The starting design is a 75-residue minibinder that lays three helices against a largely helical surface of its target, a MarR family winged helix-turn-helix transcriptional regulator from Methanobacteriaceae. All structures and binding effects here are model predictions, and experiments might show otherwise.

Target: MLHKNNRKYLNDSLNKYDLNLIQLMCLLTIHNKENITQQDLTDHLFLTKSGITHAIRNLEQNNYLKRTQSKKDGRQYTLSLTPKGEKIIPKLIEINQKWENTMEINKLDERFIEELKDLADKSINLNL

Starting design: SMYRLMLYAKILKMASKVLSGEVSSEEELYQMYEDIKQQIYDMADVMTEEEVERLLRLLAEAFDVILEIWLAQNQ

Modelled complex:
Amino acid sequence: MLHKNNRKYLNDSLNKYDLNLIQLMCLLTIHNKENITQQDLTDHLFLTKSGITHAIRNLEQNNYLKRTQSKKDGRQYTLSLTPKGEKIIPKLIEINQKWENTMEINKLDERFIEELKDLADKSINLNL
Amino acid sequence: SMYRLMLYAKILKMASKVLSGEVSSEEELYQMYEDIKQQIYDMADVMTEEEVERLLRLLAEAFDVILEIWLAQNQ
């Protein structure tokens, strides 16, 4: 029951702050990794460059984060949270943790491992 | 959490590199595993202890499968 509504619940909880899931992930990652660049964020979140760029632009426009030119490399910008961004972090952590506690996620893990084992079996057999 | 989905993607990337022959040593493969493990720890403050443990277990199980592939190709 909860798994079919889990994504909707997360999005509904974020609408209060005019945020989406990608933006939540960006804010939490920036909170945890000081002086992260936009490229580092893209690599860490394993999302498209355009998706991250759009999310960062929106968050900057809404005053949740700011870009600061890197002192080491003037071609790069580091990302940091504004006071407004820092203020919402505790609630975003709570939302993320509630998502984590659903029973449906464990079934997803089991399915993922089963598919990976199937891939391994096929790969090994074909290599014969 | 979306960190779980990101972990799936990182595991699939590791598997893809093994399948394409991009991993030249067992030590390189273990380093990839350790890097992902450190990334889970880096995000532990925004997760429950239970979720961190589940992600580490998932990573370990997936790594065992991927290592088996690498060993079959390289021994």
């Amino acid at each position: 029951m909860l798994h079919k509504n889990n994504r909707k619940y997360l999005n509904d909880s974020l609408n209060k702050y005019d945020l989406n899931l990608i933006q939540l992930m960006c804010l939490l990652t920036i909170h945890n990794k000081e002086n992260i660049t936009q490229q580092d964020l893209t690599d860490h979140l394993f999302l498209t460059k355009s998706g991250i760029t759009h999310a960062i632009r929106n968050l900057e426009q809404n005053n949740y984060l700011k870009r600061t030119q890197s002192k080491k490399d003037g071609r790069q910008y580091t990302l940091s949270l504004t006071p407004k961004g820092e203020k919402i972090i505790p609630k975003l952590i709570e939302i993320n943790q509630k998502w984590e506690n659903t029973m449906e996620i464990n079934k997803l893990d089991e399915r993922f491992i089963e598919e990976l084992k199937d891939l391994a079996d096929k790969s090994i057999n074909l290599n014969l | 959490s979306m960190y779980r989905l990101m972990l799936y993607a990182k595991i699939l990337k590791m598997a893809s590199k093994v399948l394409s022959g991009e991993v030249s040593s067992e030590e390189e493969l273990y380093q990839m595993y350790e890097d992902i493990k450190q990334q889970i720890y880096d995000m532990a403050d925004v997760m429950t202890e239970e979720e961190v443990e589940r992600l580490l277990r998932l990573l370990a199980e997936a790594f065992d499968v991927i290592l088996e592939i690498w060993l079959a190709q390289n021994q």

Helix 1 of the binder runs past target Met25, Leu45, Phe46 and Phe112, with its Arg4 and Tyr8 bonding to target Asp109. Helix 2 and the following loop meet target Asn32, His44 and Asn96, while helix 3 follows the target from Glu100 to Ile124. Each mutant is built on and compared with the template, the best design so far. Swapped residues are always the binder's, and the partners they touch are the target's.

The first mutant swaps Tyr3 to Leu, Asp42 to Thr and Leu58 to Ile. Tyr3 rests on Asn96, Asp42 has a salt bridge to Lys33 and a backbone hydrogen bond to Asn32, and Leu58 lies against Asp109 and Ile113. With these swaps, the binder is predicted to bind worse. No reliable placement emerges, so the cause is unclear, though losing the ring or the charge could contribute.

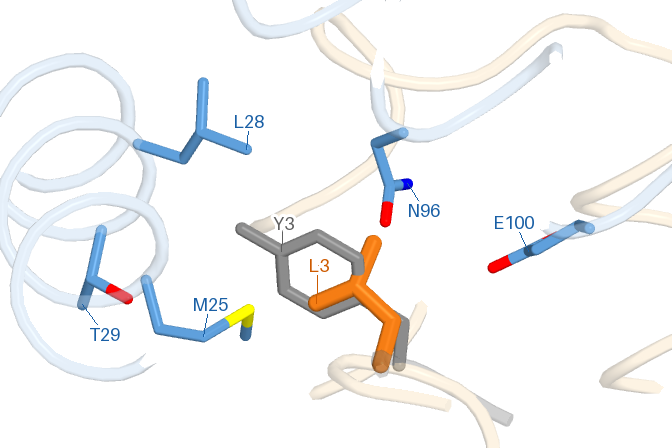
Tyr3 to Leu near target Met25, Leu28 and Asn96, with the old side chain gray, the new one orange and target residues blue. Dashes in these pictures mark polar contacts in a single prediction; the text goes by what most predictions agree on, which may be fewer bonds.

Next, Asp42 goes to Gln, Met43 to Asp and Asp45 to Pro. Met43, in helix 2, touches Leu28, Thr29, Asn32 and His44, while loop residue Asp45 grazes Asn32 and Ile93. Versus the template, this variant is probably the stronger binder, and it becomes the new template. Asp43 hydrogen-bonds to His44, although Gln42 gives up the salt bridge. The new bond may suit this polar edge, and proline may stiffen the loop, but their shares cannot be separated.

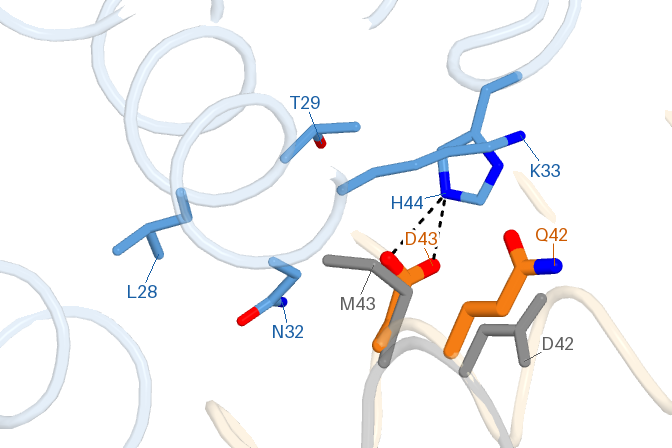
Met43 to Asp and Asp42 to Gln, with target Leu28, Asn32, Lys33 and His44.

In helix 3, the binder is altered by Val65 to Ile and Ile69 to Met. Val65 sits on Leu116 and Lys117, and Ile69 on Ala120. The modelled grip stays about as it was, and the template stands. Ile65 also reaches Ile113, and Met69 still meets Ala120, suggesting that this stretch accepts slightly different hydrophobic shapes without rewarding them.

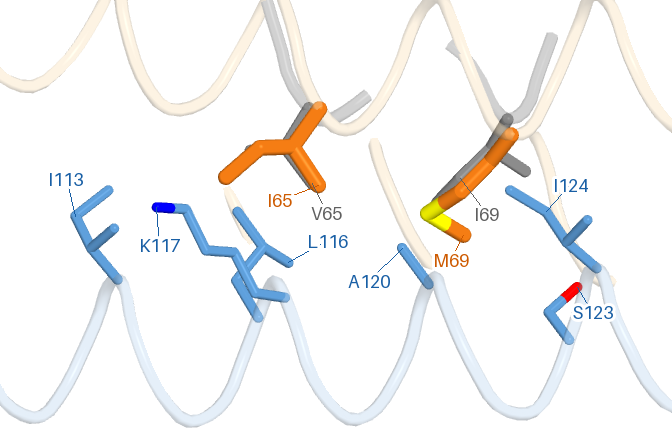
Val65 to Ile and Ile69 to Met, with target Ile113, Leu116, Lys117 and Ala120.

Another mutant combines Ala9 to Gln, Gln39 to Thr and Glu51 to Lys. Ala9 touches Phe46, Gln39 touches His44, and Glu51 lies close to the like-charged Glu100. The combination probably impairs binding severely. The binder finds no dependable position, so any benefit from reversing the charge is hidden. Crowding at position 9 is one possible cause.

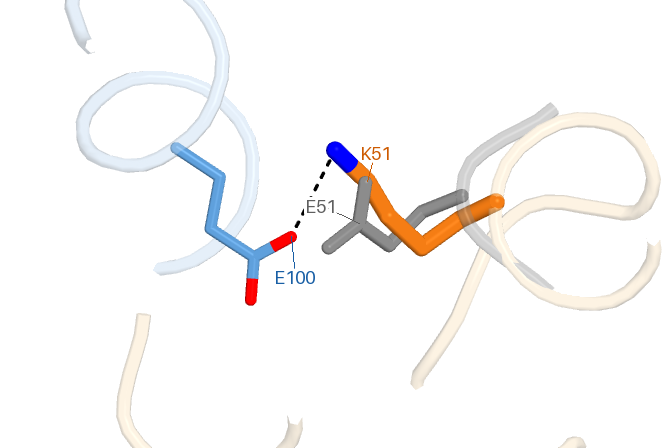
Glu51 to Lys beside target Glu100.

Helix 1 then takes Tyr3 to Phe, Met6 to Ala and Ala9 to Gly. In the template, Tyr3 contacts Met25 and Asn96, Met6 contacts Met25 and Leu45, and Ala9 meets Phe46. The set confers improved predicted binding and is carried forward. Phe3 lies among Met25, Leu28 and Leu45, Ala6 keeps Leu45, and the backbone of binder Met47 gains a hydrogen bond to Gln97. Dropping the hydroxyl and shrinking the neighbors plausibly lets the ring settle into this hydrophobic patch.

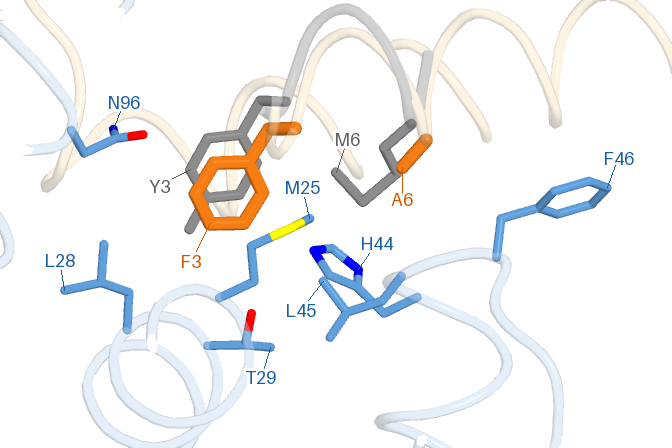
Tyr3 to Phe and Met6 to Ala, with target Met25, Leu28, Leu45 and Asn96.

The next swaps are Asp43 to Asn, Glu68 to Asn and Ala72 to Leu. Asp43 bonds to His44, and the other two touch Ile124 from the end of helix 3. If they are made, the binder is expected to bind far worse. Asn43 retains the bond, Leu72 still meets Ile124, Asn68 loses steady contact, and binder Met47 loses its bond to Gln97. A neutral amide may be a poorer partner for histidine than a carboxylate.

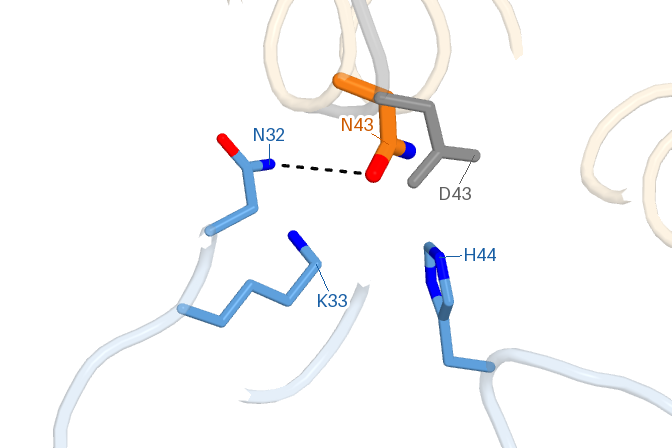
Asp43 to Asn, with target Asn32, Lys33 and His44.

Asp43 to Asn and Ala72 to Leu are also tried with Thr48 to Ser, a loop swap at a residue resting on Gln97. Versus the template, this variant is probably a much weaker binder. Ser48 hydrogen-bonds to Glu100, but binder Met47 again lets go of Gln97. Suspicion falls on the shared swaps, meaning lost charge at 43, added bulk at 72, or both.

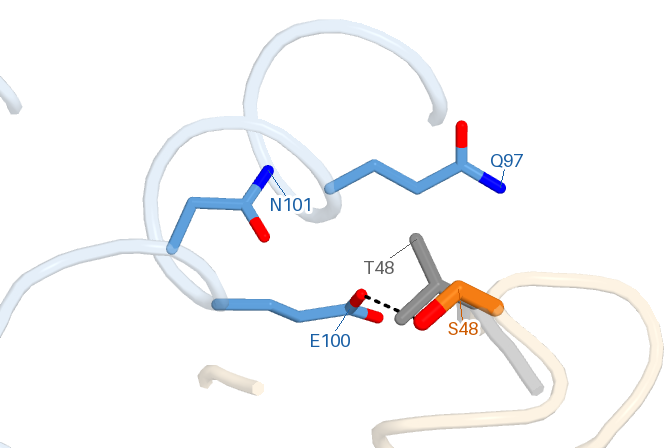
Thr48 to Ser, with target Gln97, Glu100 and Asn101.

The binder is next altered by Ala6 to Phe and Ile69 to Ala, at residues touching Leu45 and Ala120 respectively. Its predicted grip is thereby loosened. Phe6 reaches Met25, Leu45 and Leu47, but binder Phe3 loses Leu45, and Ala69 only skims the target. The two rings may compete for one patch, while helix 3 gives up hydrophobic cover.

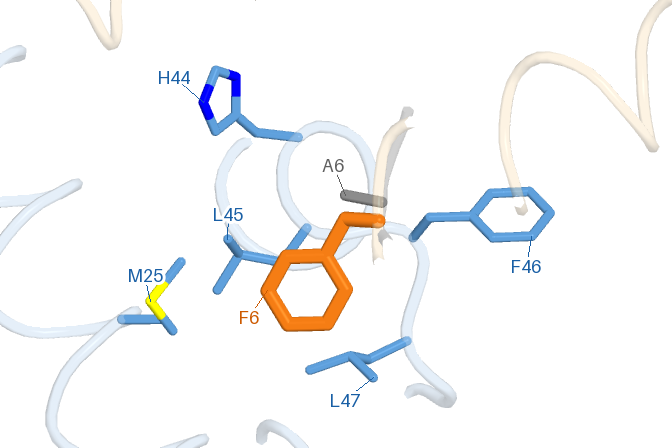
Ala6 to Phe, with target Met25, Leu45 and Leu47.

Ile11 to Leu, Gln39 to Trp and Glu61 to Ala change one residue in each helix, where the partners are Phe112, His44 and Ile113 respectively. Together they probably impair binding. All keep their partners, and Trp39 adds hydrogen bonds to His44, but binder Lys10 shifts its bond from the backbone of His44 to that of target Asp43. The large ring may displace an arrangement that already fits.

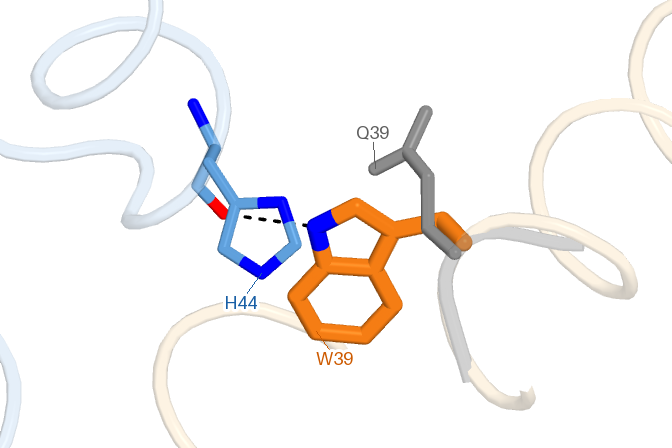
Gln39 to Trp beside target His44.

A further mutant swaps Ala15, Ile66 and Ala72 each to Glu. Ala15 grazes Leu116, Ile66 rests on it, and Ala72 touches Ile124. Judged against the template, this confers no real change in predicted binding and is not kept. Glu15 lies on Leu116 and bonds to the backbone of Ala120, while Glu66 and Glu72 make little contact. Gains along helix 1 may offset losses along helix 3.

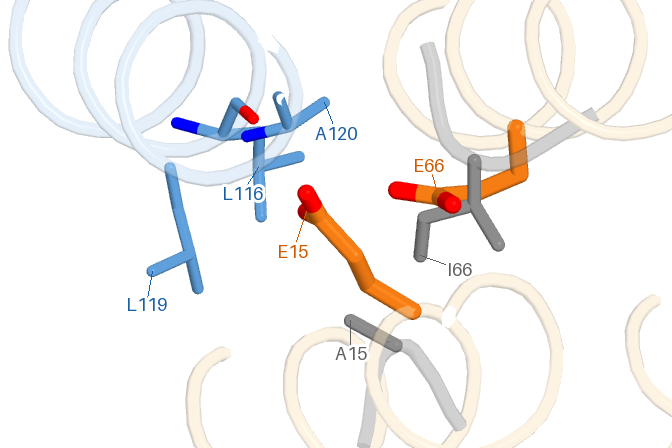
Ala15 to Glu and Ile66 to Glu, with target Leu116, Leu119 and Ala120.

Then come Ser1 to Leu, Gln39 to Asn and Glu61 to Lys, at residues touching Trp99, His44 and Ile113 respectively. If these are made, the model expects worse binding. Each partner is retained and the backbone of Leu1 bonds to Glu100, so the contacts do not explain the decline.

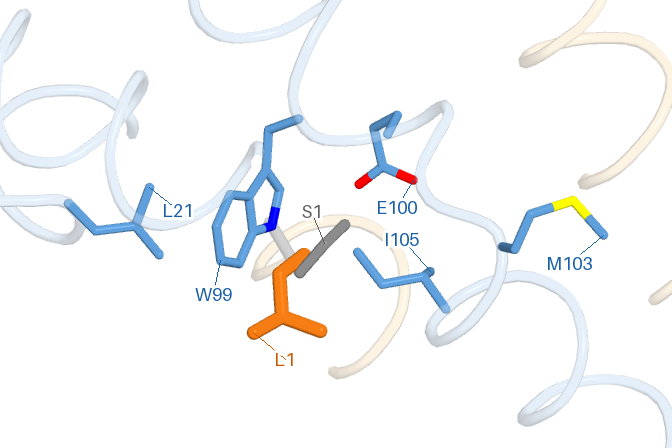
Ser1 to Leu, with target Leu21, Trp99 and Glu100.

Met47 to Lys is combined with Glu61 to Asp and Ile69 to Val. Met47 bonds to Gln97 through its backbone, Glu61 touches Ile113, and Ile69 covers Ala120. Versus the template, the variant is probably far weaker. Lys47 merely brushes Gln97, while Asp61 keeps Ile113 and Val69 meets Ala120 and Ile124. The loop may be disturbed, and Asp and Val also favor helices less than the residues they replace.

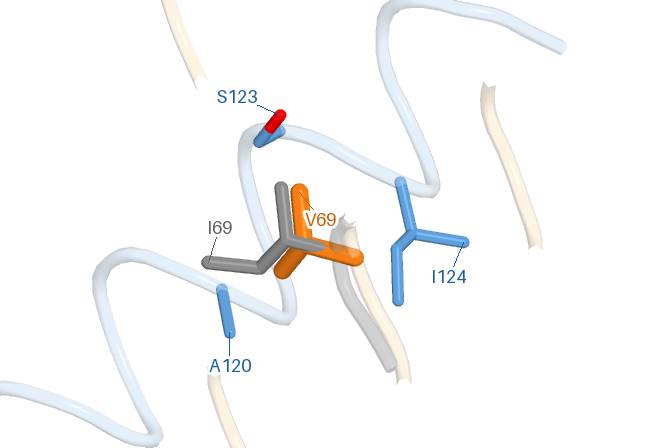
Ile69 to Val, with target Ala120, Ser123 and Ile124.

The binder is altered by Ala15 to Leu, Glu51 to Asn and Arg54 to Asn. Ala15 is just within reach of Leu116, Glu51 faces Glu100, and Arg54 skims Glu100, Asn101 and Asn106. Its computed grip is essentially unchanged, so the template stays. Asn51 replaces the like-charge pairing with a hydrogen bond, and Asn54 makes no lasting contact. Leu15 picks up Leu119 as binder Leu19 loses it, which looks like an even trade.

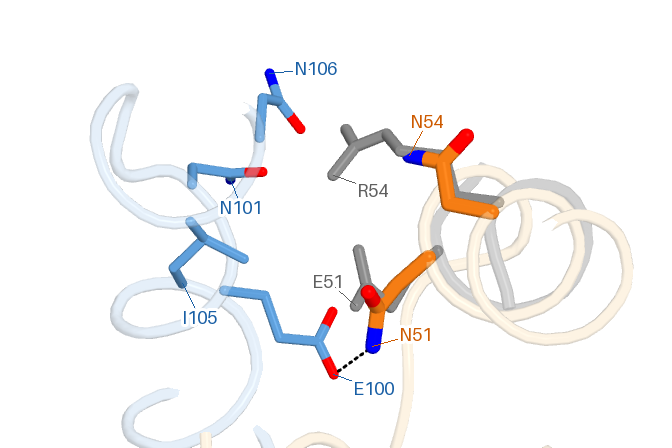
Glu51 to Asn and Arg54 to Asn, with target Glu100, Asn101 and Asn106.

Ala6 to Phe, at the Leu45 contact, is now paired with Arg54 to Lys, whose original side chain only skims the target. The pair probably impairs binding. Lys54 bonds to Asn106 and Phe6 again spreads over Met25, Leu45 and Leu47, but binder Met47 loses its bond to Gln97. Both Phe6 mutants fall behind, suggesting that the ring is too bulky here despite its added contacts.

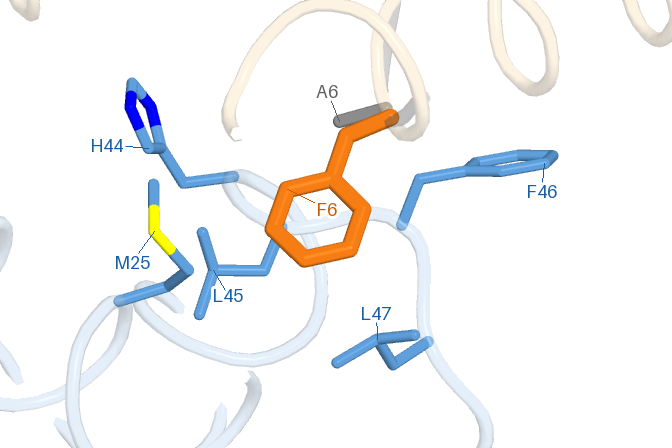
Ala6 to Phe, with target Met25, Leu45, Phe46 and Leu47.

Ala6 to Lys, Thr48 to Pro and Leu58 to Ala replace residues that meet Leu45, Gln97, and Asp109 and Ile113, respectively. They confer greatly diminished predicted binding, and the model cannot place the binder with any certainty. A charge in the hydrophobic patch, a loop residue stripped of its backbone NH, or a cavity at 58 could each be responsible.

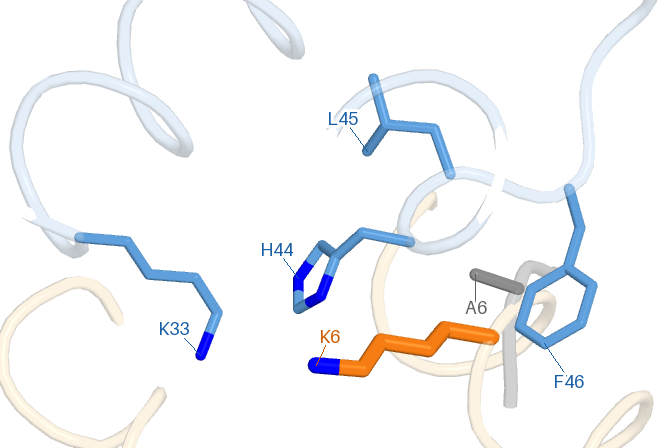
Ala6 to Lys, with target Lys33, His44, Leu45 and Phe46.

The next mutant swaps Gly9 to Leu, Leu12 to Arg and Leu58 to Lys. Gly9 hardly reaches Phe46, Leu12 lies on Phe112, and Leu58 on Asp109 and Ile113. With these made, binding is predicted to be far worse. Leu9 meets Phe46, and Arg12 and Lys58 form salt bridges to Glu115 and Glu110. However, position 12 leaves Phe112, and binder Tyr8 loses its bond to the backbone of Asp109. Exposed salt bridges seem a poor substitute for hydrophobic fit.

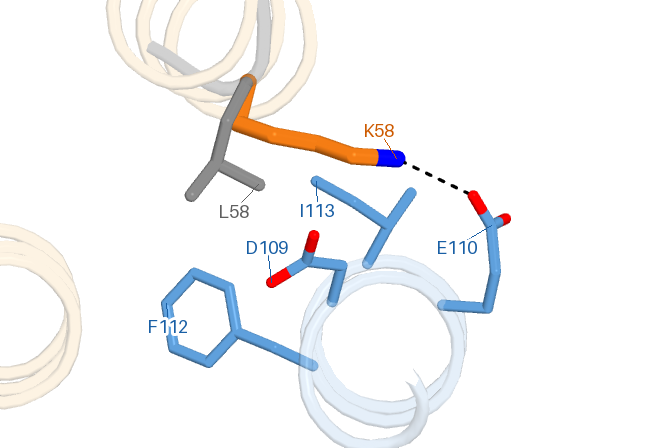
Leu58 to Lys, with target Asp109, Glu110, Phe112 and Ile113.

Leu19 to Ala and Gln39 to Asp change a helix 1 contact with Leu119 and a helix 2 contact with His44. Versus the template, this variant is probably the stronger binder, and it takes over as template. Ala19 just brushes Ser123 and Leu128, Asp39 stays against His44, and binder Gln42 and Lys10 gain contact with His44 and Phe46 respectively. Another carboxylate may suit the histidine, though the smaller residue at 19 could matter as well.

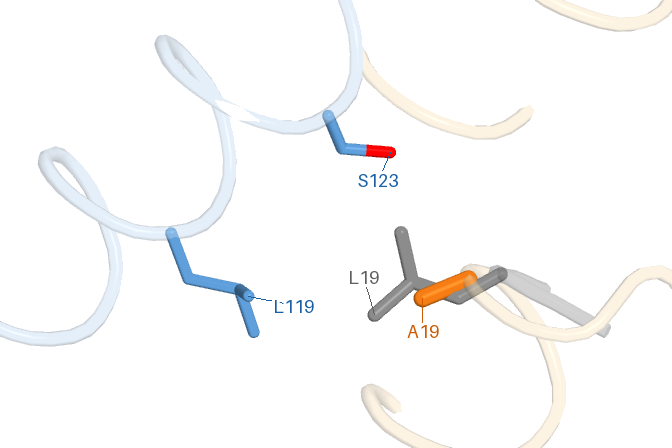
Leu19 to Ala, with target Leu119 and Ser123.

The binder is then altered by Lys13 to Arg, Asp39 to Asn and Thr48 to Ser. Lys13 lies on Phe46, Asp39 on His44, and Thr48 now both touches Gln97 and bonds to Glu100. The modelled grip is loosened. The partners persist, except that Ser48 leaves Gln97. Every mutant with Asn39 or Ser48 falls behind, hinting that the charge or threonine's methyl group is useful.

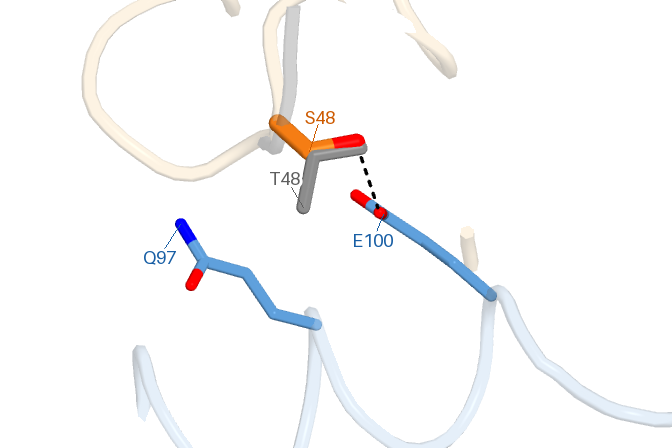
Thr48 to Ser, with target Gln97 and Glu100.

Leu12 to Val and Pro45 to Phe act at the contacts with Phe112 and Asn32 respectively. They probably impair binding. Val12 keeps Phe112 and Phe45 adds Ile93, but binder Met2, Phe3 and Lys10 lose Leu10, Leu45 and Phe46 respectively. A shorter side chain at 12 or a bulkier, less rigid loop may shift helix 1.

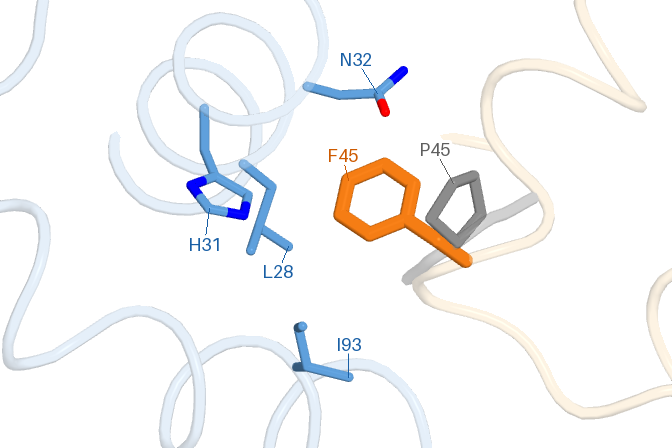
Pro45 to Phe, with target Leu28, His31, Asn32 and Ile93.

The best design overall carries Phe3, Ala6, Gly9, Ala19, Asp39, Gln42, Asp43 and Pro45. It is predicted to bind far better than the start, with a confidently modelled interface.

Final design: SMFRLALYGKILKMASKVASGEVSSEEELYQMYEDIKQDIYQDAPVMTEEEVERLLRLLAEAFDVILEIWLAQNQ

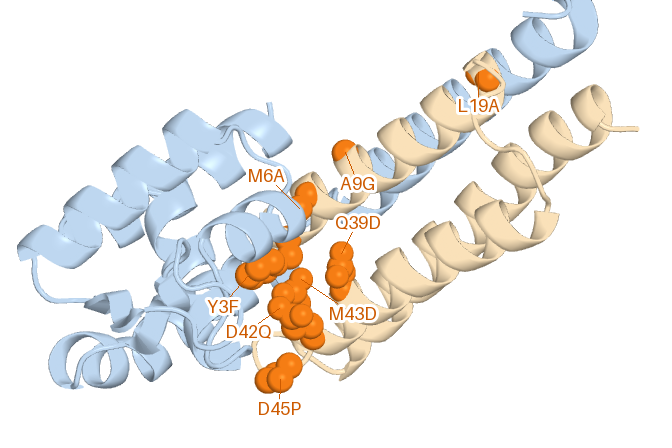
The whole final complex, with the target pale blue, the binder pale orange and side chains that differ from the start as orange spheres.

Since the swaps came in groups, the lessons for single positions are inferences. In helix 1, the predictions favor Phe3 in the target's Met25, Leu28 and Leu45 patch, with small residues at 6 and 9. The best design also keeps hydrophobic Ile11 and Leu12 on target Phe112, Arg4 and Tyr8 bonded to target Asp109, and Lys10 bonded to the backbone of target His44. Around that histidine, the predictions favor Asp at 39 and 43, followed by a loop with Pro45, Val46, Met47 and Thr48. In helix 3, they favor Leu58 against target Ile113 and medium-sized hydrophobic residues at 65 and 69, while positions 15, 51, 54 and 66 appear more forgiving.

The predictions argue against bulk at 6 and 9, Asn in place of either Asp beside target His44, and positive charges at the hydrophobic contacts 6, 12 and 58. An extra hydrogen bond or salt bridge is not expected to help if it unseats the contacts already there.